Side-chain swaps in a nanobody designed against a Rhizobium toxin

The target was a toxin from Rhizobium, possibly a single domain of the full protein. The site was a mostly helical surface on which aromatic and aliphatic side chains lay among polar and charged ones.

Target sequence: MSVKSRSCKLLPKARQDLEAIWRYTFETWSLQQANTYYSELIGCFPELAAGTARGRKVSGIKPDYLALACGSHFIIYKGDAQTLTIIRILHRRMNIAAHL

Starting nanobody (VHH, 119 residues): QVQLVESGGGLVQPGGSLRLSCAASGSISNILIMGWYRQAPGEQRESVASMNYFGMTLYADSVKGRFTISRDNAKNTVALQMNSLKPEDTAVYYCHAIGWRGRREQEYWGQGTQVTVSS

Predicted starting complex, target first:
């Protein structure tokens, strides 16, 4: 497999999810913990784009959507040969289908 | 490897304004968060403002509405516009960055620039 890493795109809702997580972590614990957890979540994106990490299908959502566990969240994404699209970033305790 | 250089500190009267600037050089594509901390004599260093890779911002409650963090990607600089300055804003202001190197978080600090708000 010699395919280069795909470009990574966040949908507006996924960007909003990430901001909410960053702010919540800051308000709940500290700026340092917010920044550390943010970097952990961002660190999963290049692994998905390169194919070194791969999510699983989830019942009750679109068949081309995948979910990868990353920290306390699921990264919900889809992709083709060229582009990885981040759709949502949802807490692992959420019902994924209800929030799409 | 990232180097941070601050500028723009100085002496200002209460109610005045200053603009701090932080130029980043080196491996700047790995920077995830840039921001500003400050430390007054005898106090702990505290967060002031941060901006993440996507341009989202966080502000300490004490500066919200008065300070604005901004970024110039063409010049690889982050700035802090400080308006309505108060004596309690007196501190050394440090540029701060967090980057990701491989699987490890790396912190970078500037040397600091003094801001003094006094009559």
């Amino acid at each position: 497999m010699s395919v280069k890493s795909r470009s990574c795109k966040l949908l507006p809702k996924a960007r909003q999810d990430l901001e909410a997580i960053w702010r919540y972590t800051f308000e709940t614990w500290s700026l340092q913990q917010a920044n550390t957890y943010y970097s952990e979540l961002i660190g999963c994106f290049p692994e998905l784009a390169a194919g070194t990490a791969r999510g699983r299908k989830v019942s009750g959502i679109k068949p081309d959507y995948l979910a990868l566990a990353c920290g306390s969240h699921f990264i919900i994404y889809k992709g083709d040969a060229q582009t990885l699209t981040i759709i949502r970033i949802l807490h692992r305790r959420m019902n994924i289908a209800a929030h799409l | 490897q990232v180097q941070l250089v601050e500028s723009g500190g100085g002496l200002v009267q209460p109610g005045g304004s200053l603009r701090l600037s932080c130029a980043a050089s080196g491996s700047i594509s790995n920077i995830l968060i840039m921001g500003w901390y400050r430390q007054a004599p005898g106090e702990q260093r505290e967060s002031v403002a941060s901006m993440n890779y996507f341009g989202m911002t966080l502000y300490a409650d004490s500066v919200k509405g008065r300070f604005t963090i901004s970024r110039d990607n063409a010049k690889n600089t982050v700035a802090l516009q400080m308006n309505s300055l108060k004596p309690e804003d007196t501190a050394v202001y440090y540029c701060h960055a967090i980057g990701w190197r491989g699987r490890r978080e790396q912190e970078y600090w500037g040397q600091g620039t003094q801001v003094t708000v006094s009559s």

Residues are numbered sequentially along each chain, not by an antibody scheme. All structures and binding effects described here are computed predictions, not experimental measurements. Each trial was made on, and compared with, the current lead, which was initially the starting nanobody. Swaps always refer to nanobody residues.

Trial 1. F54→D and L58→I were made in CDR2. F54 had rested against target L10, L18, Y38 and I42, and L58 against target W22, R23 and F26. The pair was predicted to be deleterious and was dropped. No reliable complex was obtained. A carboxylate may have suited the nonpolar patch poorly, or isoleucine may have fitted the aromatic rings less well.

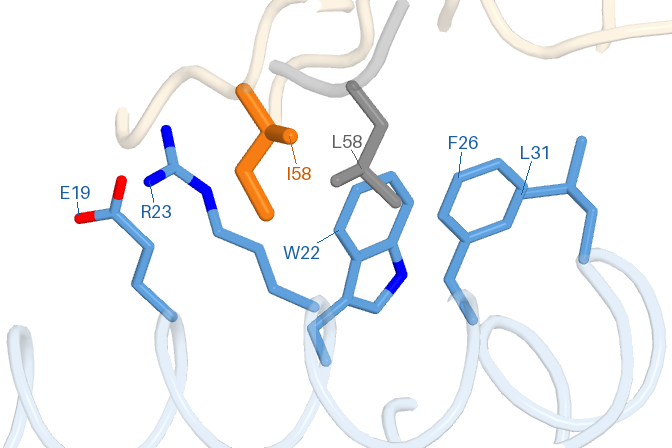
L58→I near target W22, R23 and F26, with the old side chain gray, the new one orange and target residues blue. The close-ups each come from a single predicted structure, whose polar contacts are dashed; the discussion ignores those that don't recur across predictions.

Trial 2. S50→M and M56→V, also in CDR2, replaced a serine touching target W22 and L31 and a methionine touching target R15, E19 and W22. Predicted affinity fell, and the lead was unchanged. The variant could not be placed with confidence. Methionine may have crowded position 50, while valine offered nothing polar to the charged target residues near 56.

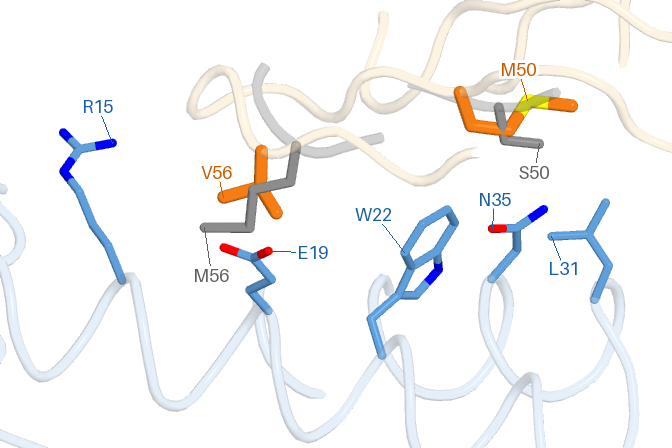
M56→V and S50→M with target R15, E19, W22, L31 and N35.

Trial 3. F54→V was combined with W100→Y in CDR3. F54 had lain on the patch around target L18 and I42, and W100 against target G43. The calculation disfavored the variant, which was discarded. Its binding mode was uncertain, so contacts could not explain the result.

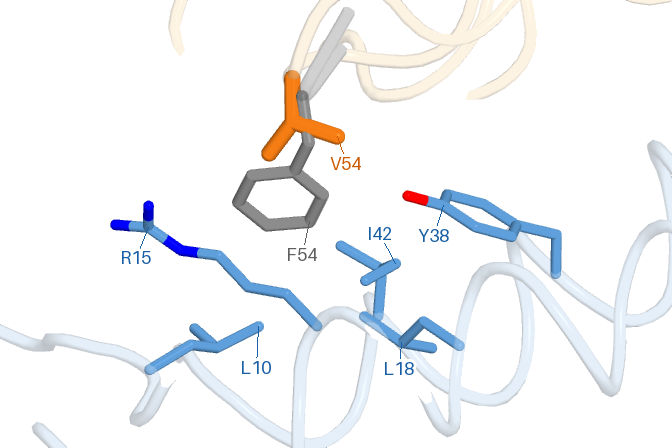
F54→V with target L10, R15, L18, Y38 and I42.

Trial 4. I33→L in CDR1 accompanied M56→T. I33 had contacted target N35 and Y38, and M56 target R15, E19 and W22. This variant was expected to be a much stronger binder and became the current lead. The nanobody settled into a different position, where L33 also reached target W22, and T56 hydrogen-bonded to target E19 while still touching W22. Nanobody L32 moved from target S39 to I42, and nanobody F54 left target L10 and Y38 for R15. Threonine resembles the valine of trial 2 in shape but has a hydroxyl, which plausibly helped, although leucine's fit against the rings could have mattered as much.

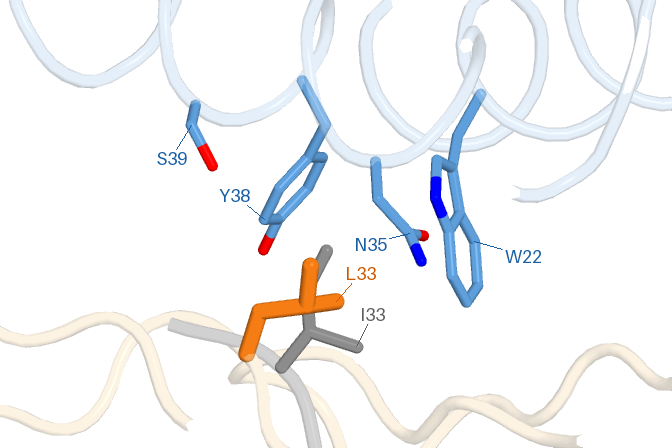
I33→L with target W22, N35, Y38 and S39.

Trial 5. The swaps were N52→L in CDR2 and Q106→L in CDR3. N52 had hydrogen-bonded to target E19 and touched W22 and Y38, whereas Q106 had no lasting contact. The pair was predicted to be beneficial and was carried forward. L52 kept the same neighbors without the hydrogen bond, and L106 reached target G43. Nanobody L32 and I98 gained contact with target Y38, and framework S47 bonded to the backbone of target Q32, though L33 lost target N35. Added nonpolar contact probably outweighed the lost bond, but neither leucine was tested alone.

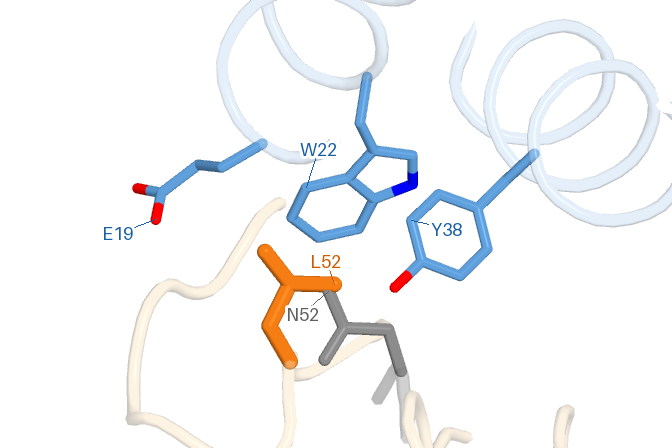
N52→L with target E19, W22 and Y38.

Trial 6. L32→G in CDR1 was paired with R103→M in CDR3. L32 had leaned on target Y38 and I42, and R103 had formed a salt bridge with target E47 and touched A50. The predicted effect was neutral, so the current lead stood. G32 hydrogen-bonded to target Y38 through its backbone, M103 found no regular partner, and nanobody E107 lost its hydrogen bond to target S39. The salt bridge may have been worth little, as is common for exposed ones, or the new bond may have offset the losses.

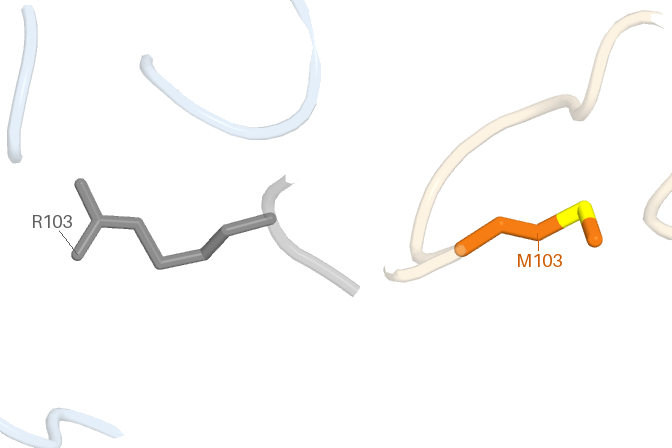
R103→M, with the old binder laid onto the new pose and no target residue close enough to draw.

Trial 7. I98→L, W100→L and R104→E were all in CDR3. I98 had touched target N35, Y38 and S39, W100 had touched target C8, I42 and P46, and R104 had no stable partner. Predicted affinity fell sharply, and the swaps were not kept. The nanobody was repositioned, and none of the new residues held a target contact. Framework Y37 and S47 lost their bonds to target N35 and Q32, respectively. The combination apparently unseated CDR3, but no single swap could be blamed.

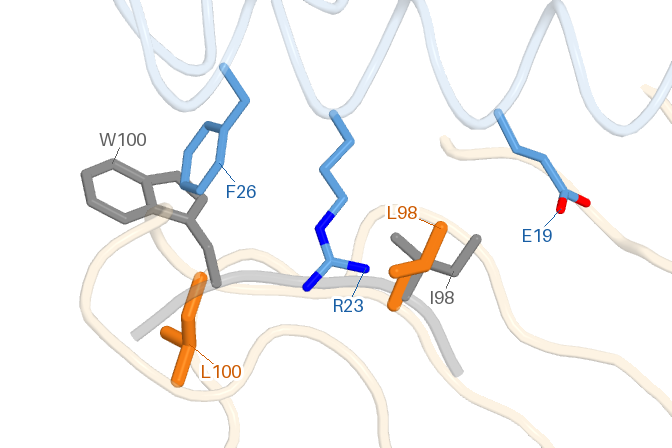
W100→L and I98→L, with the old binder laid onto the new pose and target E19, R23 and F26 drawn.

Trial 8. L32→I and S50→G altered a leucine lying against target Y38 and I42 and a serine that touched target W22 and hydrogen-bonded to N35. The calculation strongly disfavored the pair, and it was set aside. No dependable pose emerged. Since position 32 had accepted glycine in trial 6, loss of the serine hydroxyl was a reasonable suspect, though isoleucine's branching near the backbone might also have interfered.

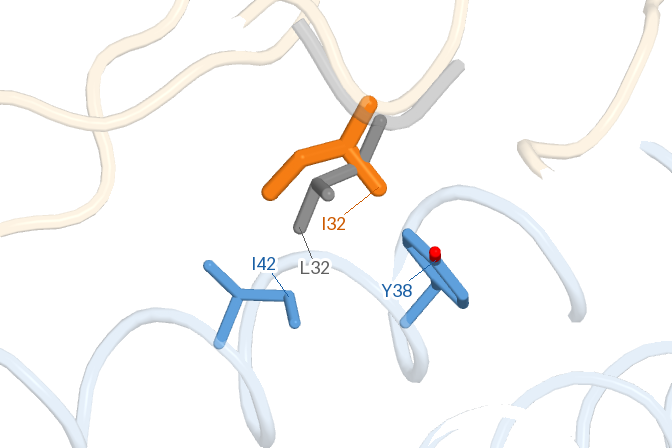
L32→I near target Y38 and I42, with the variant laid onto the earlier design's pose.

Trial 9. L52→F and Y59→F in CDR2 were made with R104→K. L52 had sat against target E19, W22 and Y38, Y59 had only grazed target F26 and L31, and R104 made no consistent contact. A far weaker binder was expected, and the lead was retained. The interface was not reliably modelled. The swaps at 59 and 104 were conservative and peripheral, so crowding by a ring at 52 seemed the likeliest cause.

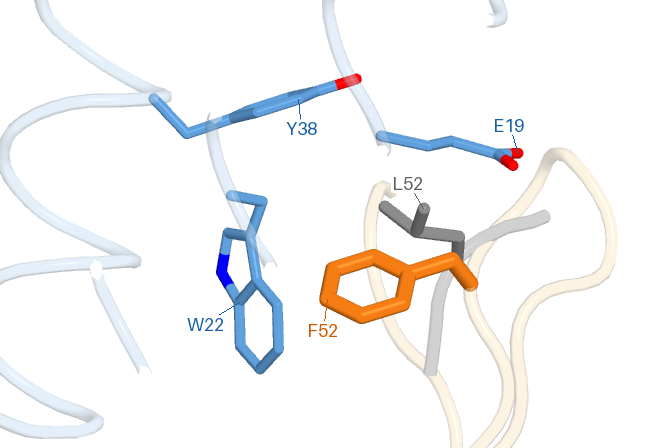
L52→F with target E19, W22 and Y38.

Trial 10. L33→I and I98→L were combined with E107→D in CDR3. L33 had contacted target W22 and Y38, I98 target N35, Y38 and S39, and E107 had hydrogen-bonded to target S39. The set was predicted to be highly deleterious and was rejected. There was no trustworthy complex to inspect. Reverting position 33 may have undone part of the gain of trial 4, and the shorter aspartate may have fallen short of the target serine.

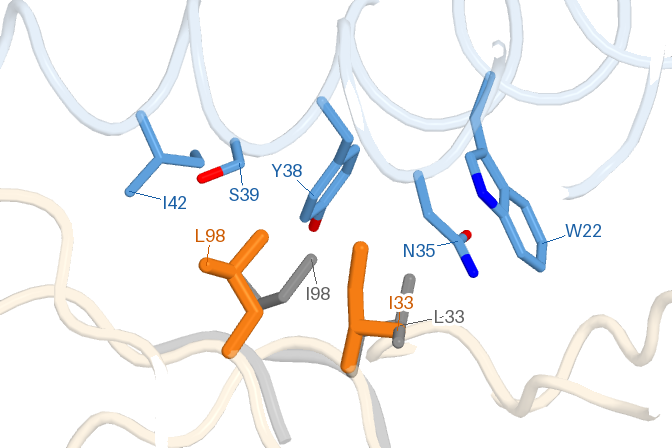
I98→L and L33→I near target W22, N35, Y38, S39 and I42, with the variant laid onto the earlier design's pose.

Trial 11. I98→F replaced the isoleucine against target N35, Y38 and S39, and R104→K a residue without a lasting contact. Predicted affinity dropped steeply, leaving the current lead in place. F98 touched target S39 and I42 but not Y38, and K104 merely brushed target P46. Nanobody L32 lost target Y38, L106 lost target G43, and E107 lost its bond to target S39. The ring was probably too bulky and displaced its neighbors.

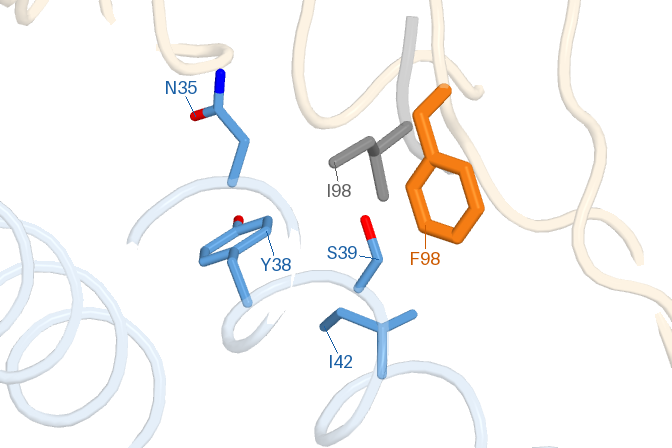
I98→F with target N35, Y38, S39 and I42.

Trial 12. L33→P and R104→Q changed the leucine against target W22 and Y38 and the unpartnered CDR3 arginine. The variant was heavily disfavored by the calculation and went no further. Its placement on the target was unresolved. Proline lacks leucine's reach and constrains the backbone, making it the more plausible cause.

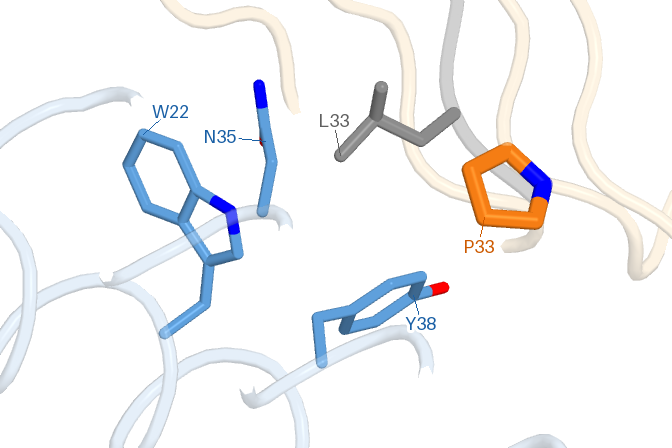
L33→P with target W22, N35 and Y38.

Trial 13. W100→L, R101→G and G102→P changed consecutive CDR3 residues. W100 had lain against target C8, I42 and P46, R101 had no regular contact, and G102 had skimmed target P46. Predicted affinity rose, and the variant became the current lead. L100 touched target C8 and F45, while G101 and P102 held no persistent contacts. Glycine followed by proline may have favored a turn that positioned the leucine. W100→L had also been part of the disfavored trial 7, so its value probably depended on the surrounding loop.

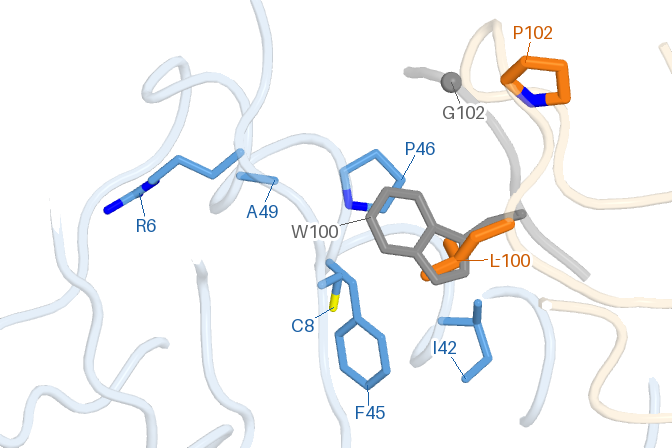
W100→L and G102→P with target R6, C8, I42, F45, P46 and A49.

Trial 14. S50→N and Y59→I were made in CDR2. S50 had touched target W22 and bonded to N35, and Y59 had only lightly contacted target F26 and L31. The pair was predicted to be strongly deleterious and was not adopted. No credible binding mode was found. Together with trials 2 and 8, this suggested that position 50 needed a small hydroxyl side chain, although it was never changed alone.

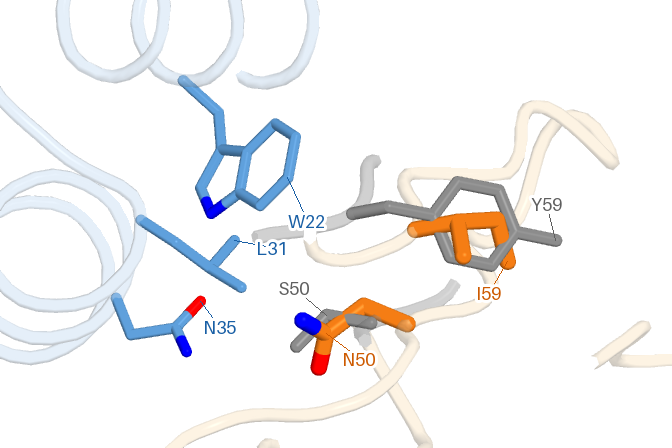
S50→N and Y59→I with target W22, L31 and N35.

Trial 15. L33→W and L106→I replaced leucines that had touched target W22 and Y38, and target I42, G43 and P46, respectively. The result was expected to be a much weaker binder, so the lead was kept. W33 contacted target N35 and Y38 but not W22, and I106 lost target G43. Framework Y37 lost its bond to target N35, and S47 traded the backbone of target Q32 for N35. Tryptophan was probably too large for this central position, though the isoleucine may have contributed.

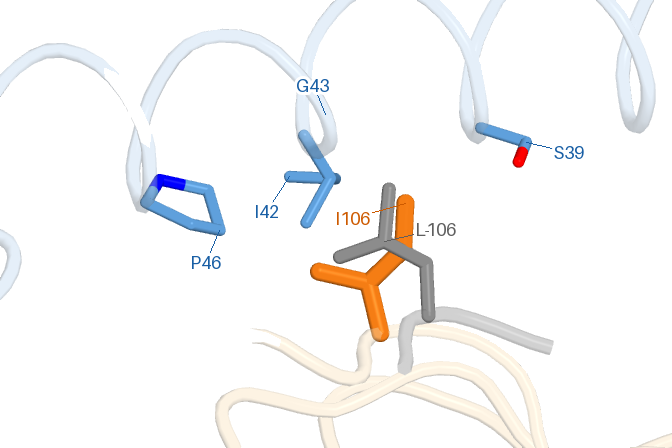
L106→I with target S39, I42, G43 and P46.

Trial 16. M34→V in CDR1 was paired with I98→L. M34 had no stable target contact, and I98 had rested on target Y38 and S39. Predicted affinity was essentially unchanged, and the current lead remained. V34 likewise stayed out of the interface, and L98 added target I42. Nanobody E107 lost its bond to target S39, and S47 switched its bond from the target Q32 backbone to N35. Gains and losses may have cancelled.

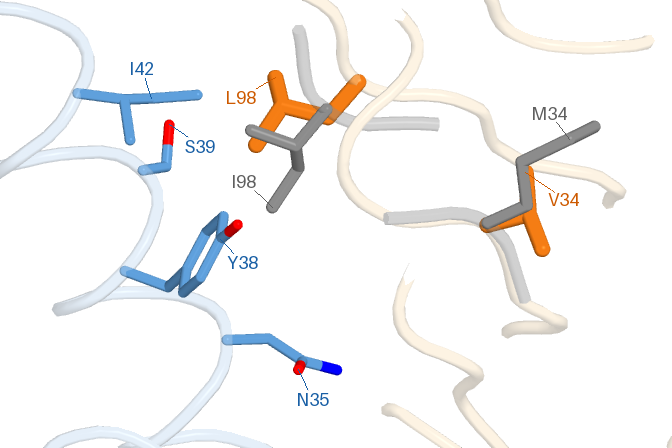
I98→L and M34→V with target N35, Y38, S39 and I42.

Trial 17. F54→G was combined with I98→L. F54 had touched only target R15, and I98 target Y38 and S39. The pair was predicted to be neutral and was not carried forward. G54 had no sustained contact, L98 lay against target S39 and I42, and nanobody E107 again lost its hydrogen bond. The ring at 54 appeared dispensable here, perhaps because it had left its original nonpolar patch after trials 1 and 3.

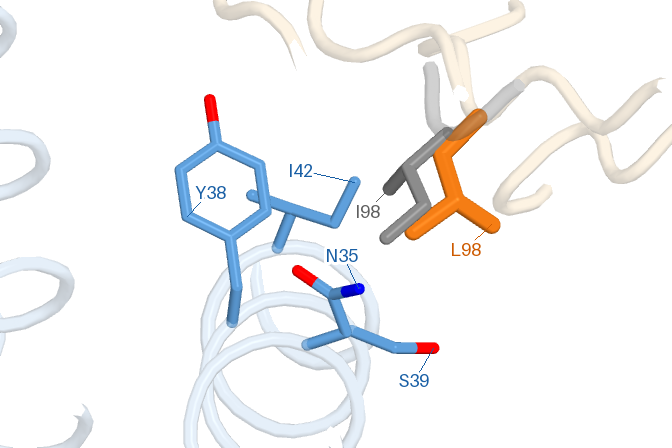
I98→L with target N35, Y38, S39 and I42.

The best design overall was that of trial 13, carrying I33→L, N52→L, M56→T, W100→L, R101→G, G102→P and Q106→L. It was expected to be a far stronger binder than the starting nanobody, and its interface was modelled with confidence.

Final sequence: QVQLVESGGGLVQPGGSLRLSCAASGSISNILLMGWYRQAPGEQRESVASMLYFGTTLYADSVKGRFTISRDNAKNTVALQMNSLKPEDTAVYYCHAIGLGPRRELEYWGQGTQVTVSS

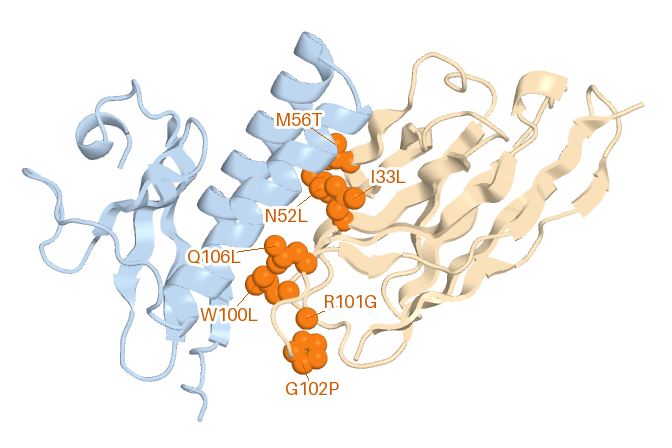
The whole final complex, with the target pale blue, the binder pale orange and side chains that differ from the start as orange spheres.

Because swaps were always made in groups, preferences at single positions remained inferences. The predictions favored medium-sized aliphatic side chains around target W22 and Y38, with nanobody L33 and L52 touching both rings, L58 covering target W22, F26 and L31, and isoleucine or leucine at 98 beside target S39. In CDR3 they favored L100, followed by glycine and proline, against target C8 and F45, and L106 against target I42, G43 and P46. The favored polar contacts ran from nanobody T56 to target E19, from S50 and Y37 to target N35, and from S47 to target Q32. The side chains of nanobody L32, F54 and R103 and the hydrogen bond from E107 appeared less essential. The variants to avoid, according to the calculation, were those that put large rings at 33, 52 or 98, isoleucine or proline at 33, or glycine, asparagine or methionine in place of the serine at 50.